Client: This site on ThiS, a Bacteroidales thiamine biosynthesis protein, mixes greasy strand residues with lysines, asparagines and exposed backbone. How can a nanobody cover the nonpolar parts while satisfying the polar ones?

The target sequence is: MKVFLNHQEICVGSRVTLRDLLAGRSMTGDGTSVAVNNRIVDKEEWRETFLANGDKVTVIKSVGIK

The starting nanobody is: QVQLQESGGGLVQAGGSLRLSCAASGNIPSINYWGWYRQAPGKEREFVASIDIDGDTDYADSVKGRFTISRDNAKNTVYLQMNSLKPEDTAVYYCAVAILRRGPGGTVDDYWGQGTQVTVSS

Modelled complex:
Amino acid sequence: MKVFLNHQEICVGSRVTLRDLLAGRSMTGDGTSVAVNNRIVDKEEWRETFLANGDKVTVIKSVGIK
Amino acid sequence: QVQLQESGGGLVQAGGSLRLSCAASGNIPSINYWGWYRQAPGKEREFVASIDIDGDTDYADSVKGRFTISRDNAKNTVYLQMNSLKPEDTAVYYCAVAILRRGPGGTVDDYWGQGTQVTVSS
């Protein structure tokens, strides 16, 4: 299936969780906020959040560290 | 709520330079992410460059060493300096921002500009 990660279309497998997507791209660090279709998904929910075709995933830093 | 206006596009010969600007206006909280994207006719939109709230930058491989993203926080403006332009850089360039809105039912809101045409002739 296809999803969007920071507005870039990518192909992923069927039954992929948000955790699977983020771990494969090293995007699981502290200070990161993640949204699916504009709604924030807390880190404890990532393993239970399955992606659907056309989902928009946005990964951003939530606090400026510098 | 947030409006984005790109500028600086145009026609340029290969090897030339352009500087794109994207100014944000309206009721603007802190912007967590600025991105430049481009879409050539008949192609999917592609990532070009980004700068985050920490000032950390990222670039598509096709533009590394030629393009530089920067921002002026006082003006709520992001820039894309494009050097050594090639015909394959021809596209409509879009500015996008992401804003984190905390609280119950928190969101990441996205805003897009209308795009500016860049045409690189050989």

Consultant: At the start, its CDR2 aspartates face target Lys61, while CDR3 runs past target Asn38, Ile40 and Ile60. All structures and binding effects here are computed, not measured, and may be mistaken. Numbering is sequential along each chain, not an antibody scheme, and every swap is in the binder.

Client: How would you describe the impact of p.Asp110Leu on binding?

Consultant: Strongly negative, by prediction. In CDR3, Asp110 hydrogen-bonds to target His7 and Asn38 and forms a salt bridge with Lys56. Leucine can do neither, which probably explains why no reliable arrangement of the complex emerges.

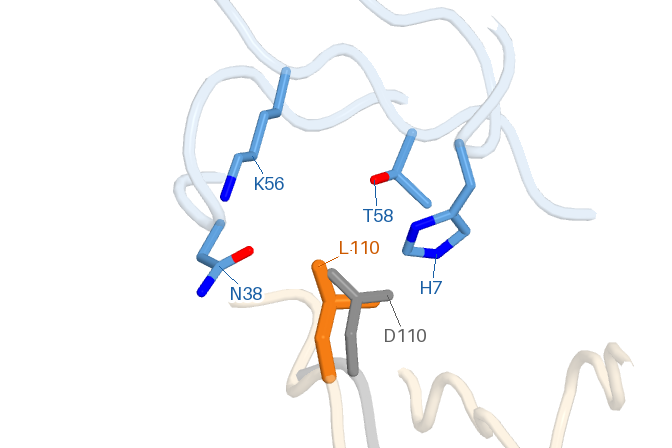
The p.Asp110Leu swap near His7, Asn38 and Lys56, with the old side chain gray, the new one orange and target residues blue. Here and below, any dashes link polar atoms that lie close in one sampled model; the text goes by what most predictions agree on, which may be fewer bonds.

Client: What does p.Asp52Tyr do to the strength of the complex?

Consultant: Strengthens it, in the prediction. This CDR2 position trades its salt bridge with target Lys61 for a ring lying against Ile60 and Lys61, plus a hydrogen bond to Asn6. Binder Asp54 and Asp56 still pair with that lysine, so the charge is probably dispensable. This design becomes the current lead.

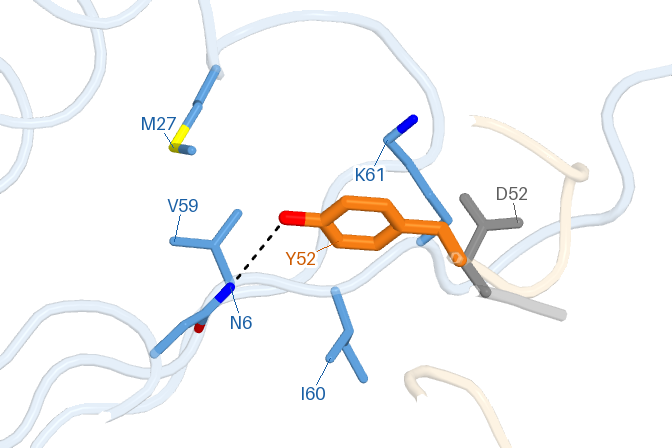
The p.Asp52Tyr swap with target Asn6, Ile60 and Lys61.

Client: Could p.Asp109Ser weaken the interaction?

Consultant: Unlikely; predicted binding stays similar. Asp109 in CDR3 only grazes target Asn38, and serine makes no lasting contact, so little seems at stake. The current lead stays.

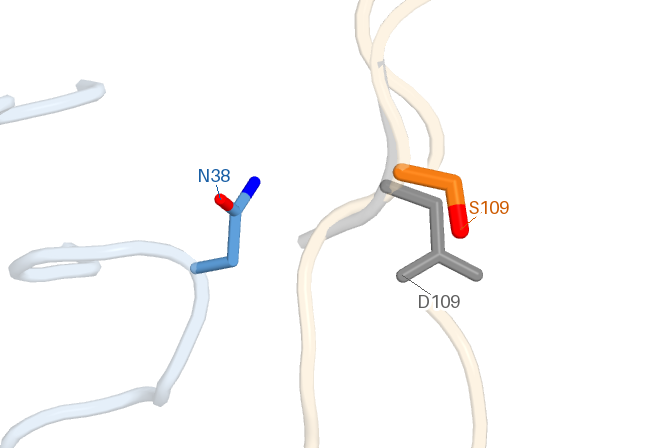
The p.Asp109Ser swap beside target Asn38.

Client: Would p.Ala98Leu with p.Thr107Trp bind any differently from the current lead?

Consultant: Yes, more strongly, as modelled. In CDR3, Ala98 hardly reaches target Thr58 and Ile60, whereas leucine rests on both, taking over from binder Val108. Position 107 moves from target Asn38 to Arg39, whose long side chain can suit an aromatic ring. Either swap could be responsible, and both join the current lead.

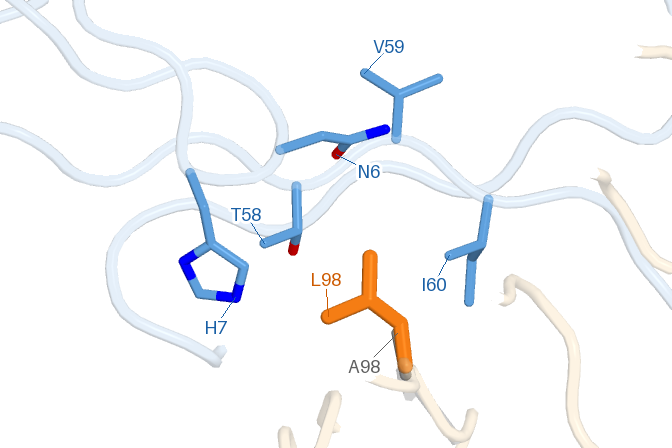
The p.Ala98Leu swap with target Thr58 and Ile60.

Client: We are choosing designs to keep, so should p.Ile53Leu with p.Arg101Gln bind worse than the current lead?

Consultant: Yes, worse, by prediction. Ile53 in CDR2 leans on target Lys61, which leucine merely brushes, and binder Asn32 and Asp54 lose their bonds to that lysine. Position 101 in CDR3 has no stable contact either way.

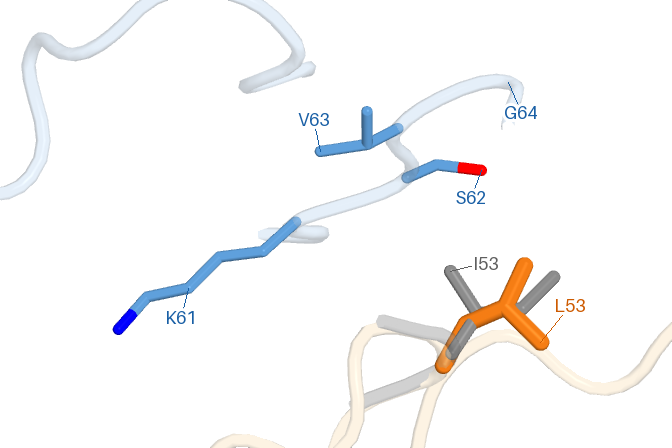
The p.Ile53Leu swap near target Lys61 and Ser62.

Client: What is the impact of p.Ile53Leu alone?

Consultant: Negative, the prediction says. Again target Lys61 loses its backbone hydrogen bond with binder Asn32 and its salt bridge with Asp54. Isoleucine branches closer to the backbone than leucine, and that shape may hold the neighboring residues in position.

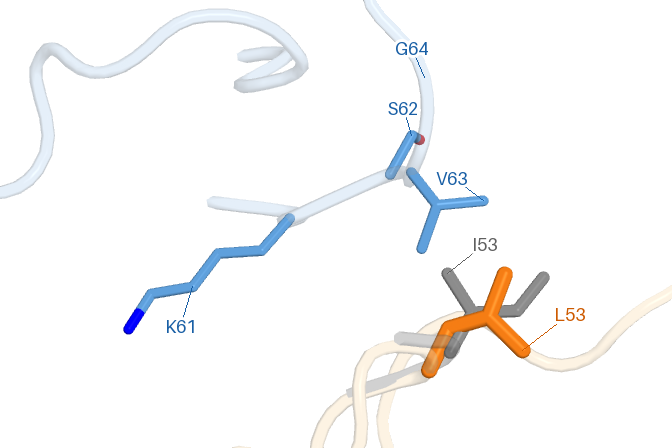
The p.Ile53Leu swap with target Lys61 through Gly64.

Client: And what does p.Arg101Gln alone do to the complex?

Consultant: Nothing notable is predicted. Neither side chain engages the target steadily, which points to the leucine as the liability in that pair. The current lead stands.

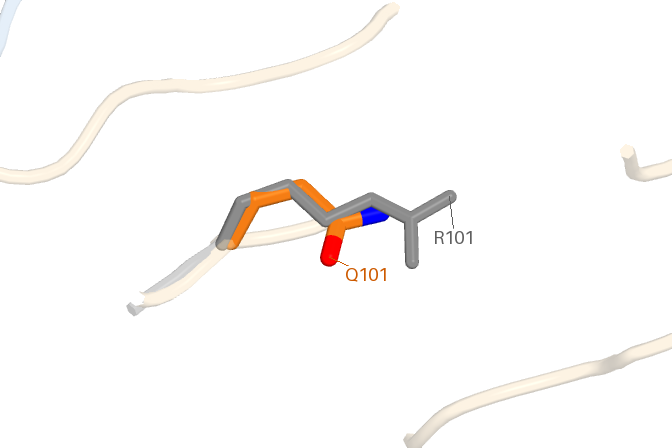
The p.Arg101Gln swap, with no target residue near enough to draw.

Client: Could p.Ile53Leu with p.Gly106Pro weaken the interaction?

Consultant: Yes, it is expected to. Gly106 in CDR3 shares a backbone hydrogen bond with target Ile40, and proline loses it. Leu53 gains a backbone bond to target Lys61 and touches Ser62, but binder Asn32 lets go of Ile60 and Lys61.

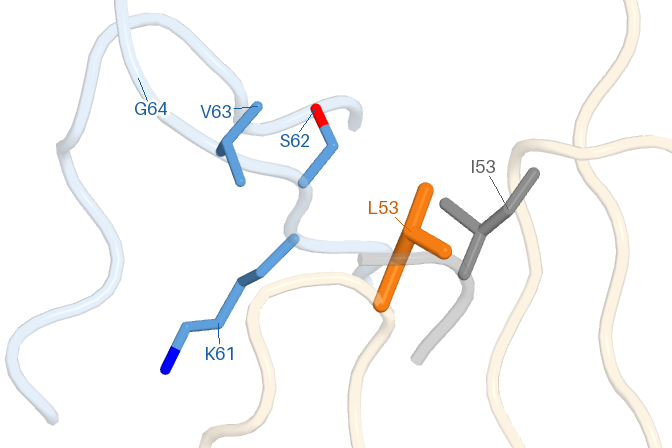
The p.Ile53Leu swap beside target Lys61 and Ser62.

Client: Would p.Gly106Pro by itself bind any differently from the current lead?

Consultant: Yes, far more weakly, as computed. The bond to target Ile40 disappears, the binder shifts, and its Leu100 leaves Ile40 too. Proline lacks an amide hydrogen and restricts the backbone, either of which could disrupt this pairing. The contacts don't explain why it costs less alongside Leu53.

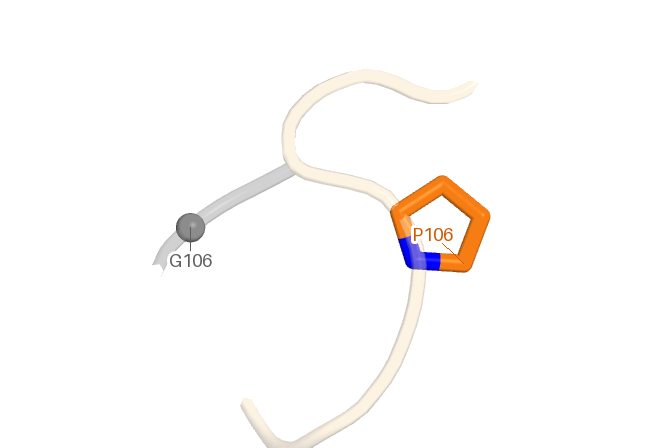
The p.Gly106Pro swap, with the old binder overlaid on the new pose and no target residue near enough to draw.

Client: Should the p.Val108Trp design bind worse than the current lead?

Consultant: Yes, much worse, by prediction. Val108 in CDR3 sits against target Ala35 and hydrogen-bonds through its backbone to Asn38. Tryptophan touches more, reaching Thr58 and Ile60, but those bonds vanish, as does binder Gly106's bond to Ile40. Its bulk probably pries the loop away.

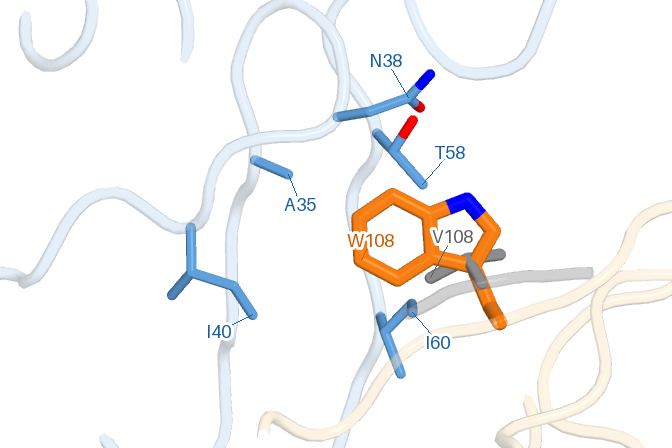
The p.Val108Trp swap among target Ala35, Asn38, Ile40, Thr58 and Ile60, with the old binder overlaid on the new pose.

Client: How would you describe the impact of p.Asn32Thr with p.Gly106Asp?

Consultant: Negative, as modelled. In CDR1, threonine keeps Asn32's contact with target Ile60 but loses the hydrogen bond to Lys61's backbone. Asp106 preserves the bond to target Ile40, though it brings a charge against that greasy residue. Either could be the cost.

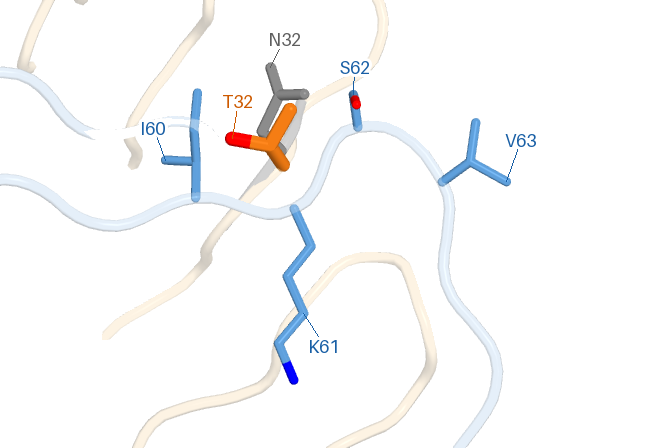
The p.Asn32Thr swap near target Ile60 and Lys61.

Client: What do p.Ile53Leu and p.Asp54Tyr together do to the complex?

Consultant: They are predicted to weaken it. Tyr54 spreads over target Ser62, Val63 and Gly64 but gives up the salt bridge to Lys61, and Leu53 loses touch with the target. Since Leu53 alone is unfavorable, the tyrosine's own effect is unclear.

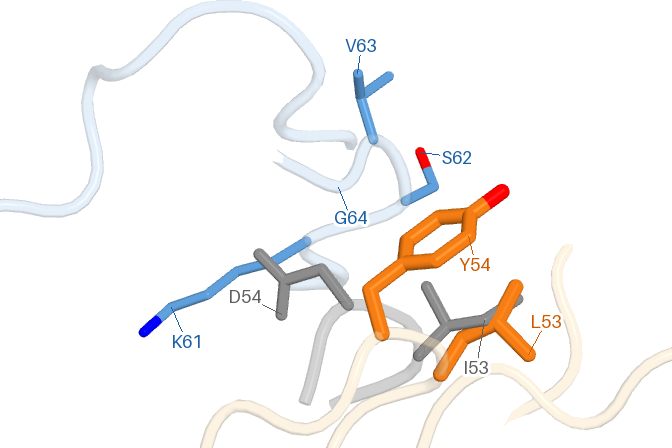
The p.Ile53Leu and p.Asp54Tyr swaps with target Lys61 through Gly64.

Client: Could p.Gly105Glu weaken the interaction?

Consultant: Unlikely; it is expected to stay similar. Gly105 in CDR3 only skims target Arg39 and Ile40, while glutamate forms a salt bridge with Arg39. That pairing may merely repay the cost of shedding water. The current lead is unchanged.

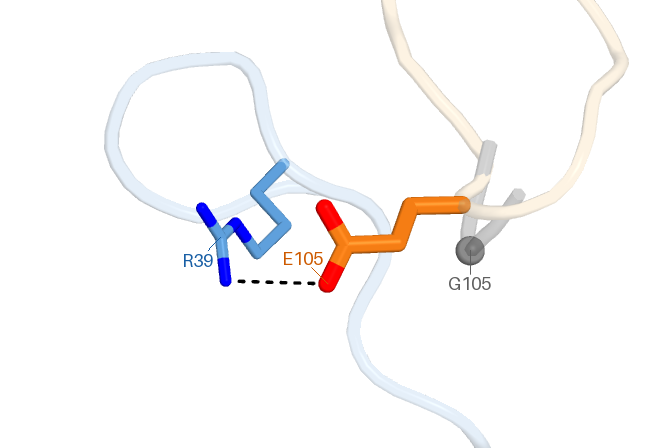
The p.Gly105Glu swap beside target Arg39.

Client: Would p.Ser30Trp with p.Gly105Leu bind any differently?

Consultant: Yes, more weakly, by prediction. Position 30 in CDR1 finds no steady partner before or after, and Leu105 scarcely meets target Arg39. Both add greasy surface with little to cover, but the contacts give no clear cause.

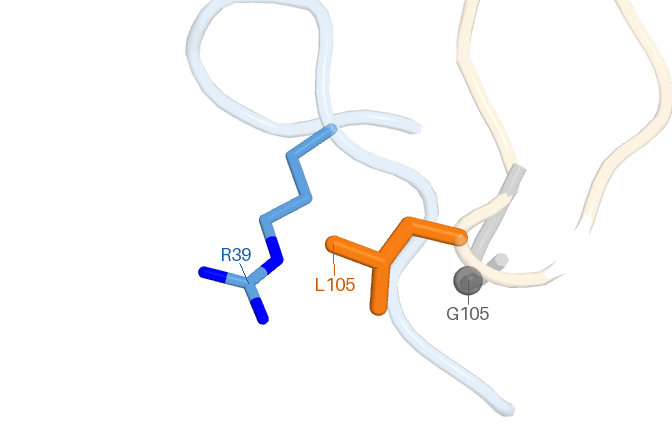
The p.Gly105Leu swap beside target Arg39.

Client: Should p.Asp54Pro with p.Asp110Phe bind worse than the current lead?

Consultant: Yes, far worse in the prediction, with no dependable placement of the binder. The swaps remove the charges that pair with target Lys61 and Lys56, respectively, and phenylalanine cannot replace the hydrogen bonds to His7 and Asn38. Their shares can't be separated.

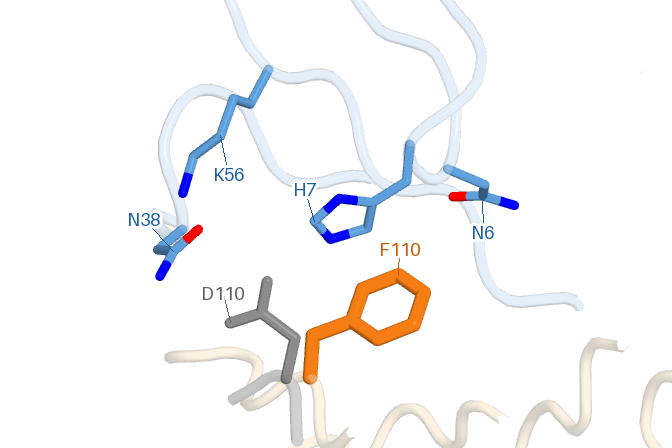
The p.Asp110Phe swap near target His7, Asn38 and Lys56.

Client: What is the impact of p.Asp54Glu with p.Asp110Ser?

Consultant: Strongly negative, as computed. Glu54 keeps the salt bridge to target Lys61, whereas Ser110 loses the bonds to His7, Asn38 and Lys56. That suggests position 110 is the cause and needs more than a small polar group, though serine isn't tested alone.

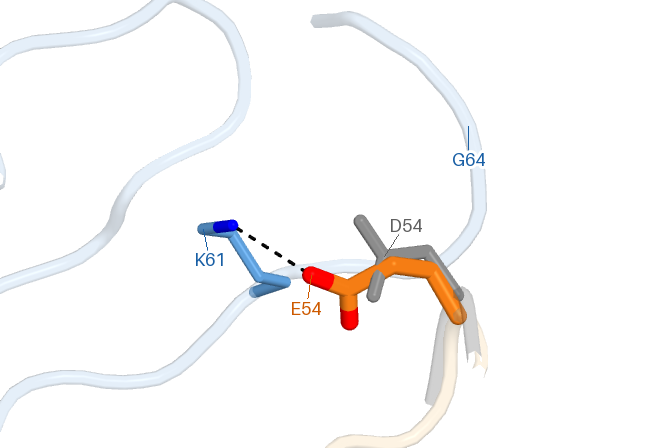
The p.Asp54Glu swap with target Lys61 and Gly64.

Client: What does p.Pro104Arg do to the strength of the complex?

Consultant: Nothing notable, by prediction. Pro104 in CDR3 hydrogen-bonds through its backbone to target Arg39, and arginine holds no steady contact, so that bond seems to matter little. The current lead remains.

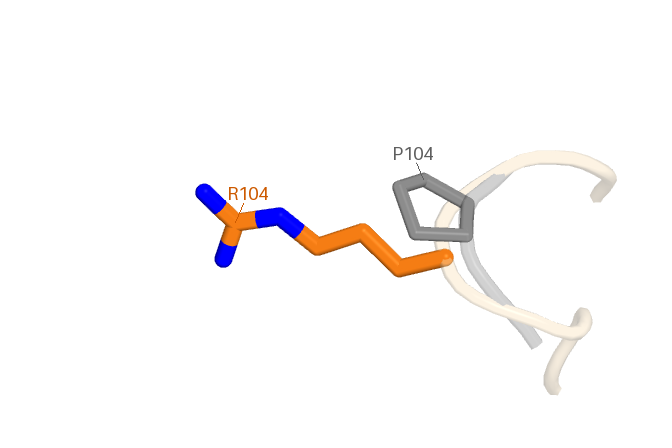
The p.Pro104Arg swap, with no target residue close enough to draw.

Client: Which design is best overall?

Consultant: The one carrying p.Asp52Tyr, p.Ala98Leu and p.Thr107Trp. It is predicted to bind far better than the start, with moderate confidence in the modelled interface.

Its sequence is: QVQLQESGGGLVQAGGSLRLSCAASGNIPSINYWGWYRQAPGKEREFVASIYIDGDTDYADSVKGRFTISRDNAKNTVYLQMNSLKPEDTAVYYCAVLILRRGPGGWVDDYWGQGTQVTVSS

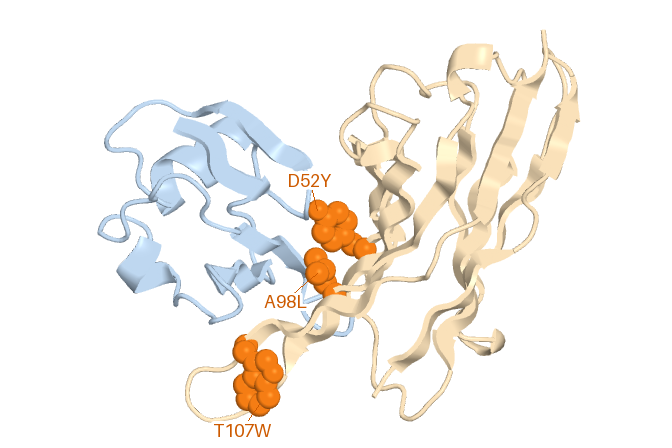
The whole final complex, with the target pale blue, the binder pale orange and the changed side chains as orange spheres.

Client: So what does this target want from a binder?

Consultant: The predictions favor aspartate at binder position 110, serving target His7, Asn38 and Lys56. They favor a CDR3 backbone free to bond with target Asn38 and Ile40, with compact Val108 and Gly106. Around target Ile60 and Lys61, they favor tyrosine at 52, supported by binder Asn32, Ile53 and the acids at 54 and 56. Leu98 over target Thr58 and Ile60 and Trp107 against Arg39 are favored as a pair.

They disfavor replacing Asp110, leucine at 53, proline at 106 and tryptophan at 108. The single swaps at 101, 104, 105 and 109 change little, and extra contacts seem a poor trade when they cost the backbone hydrogen bonds to target Asn38, Ile40 or Lys61.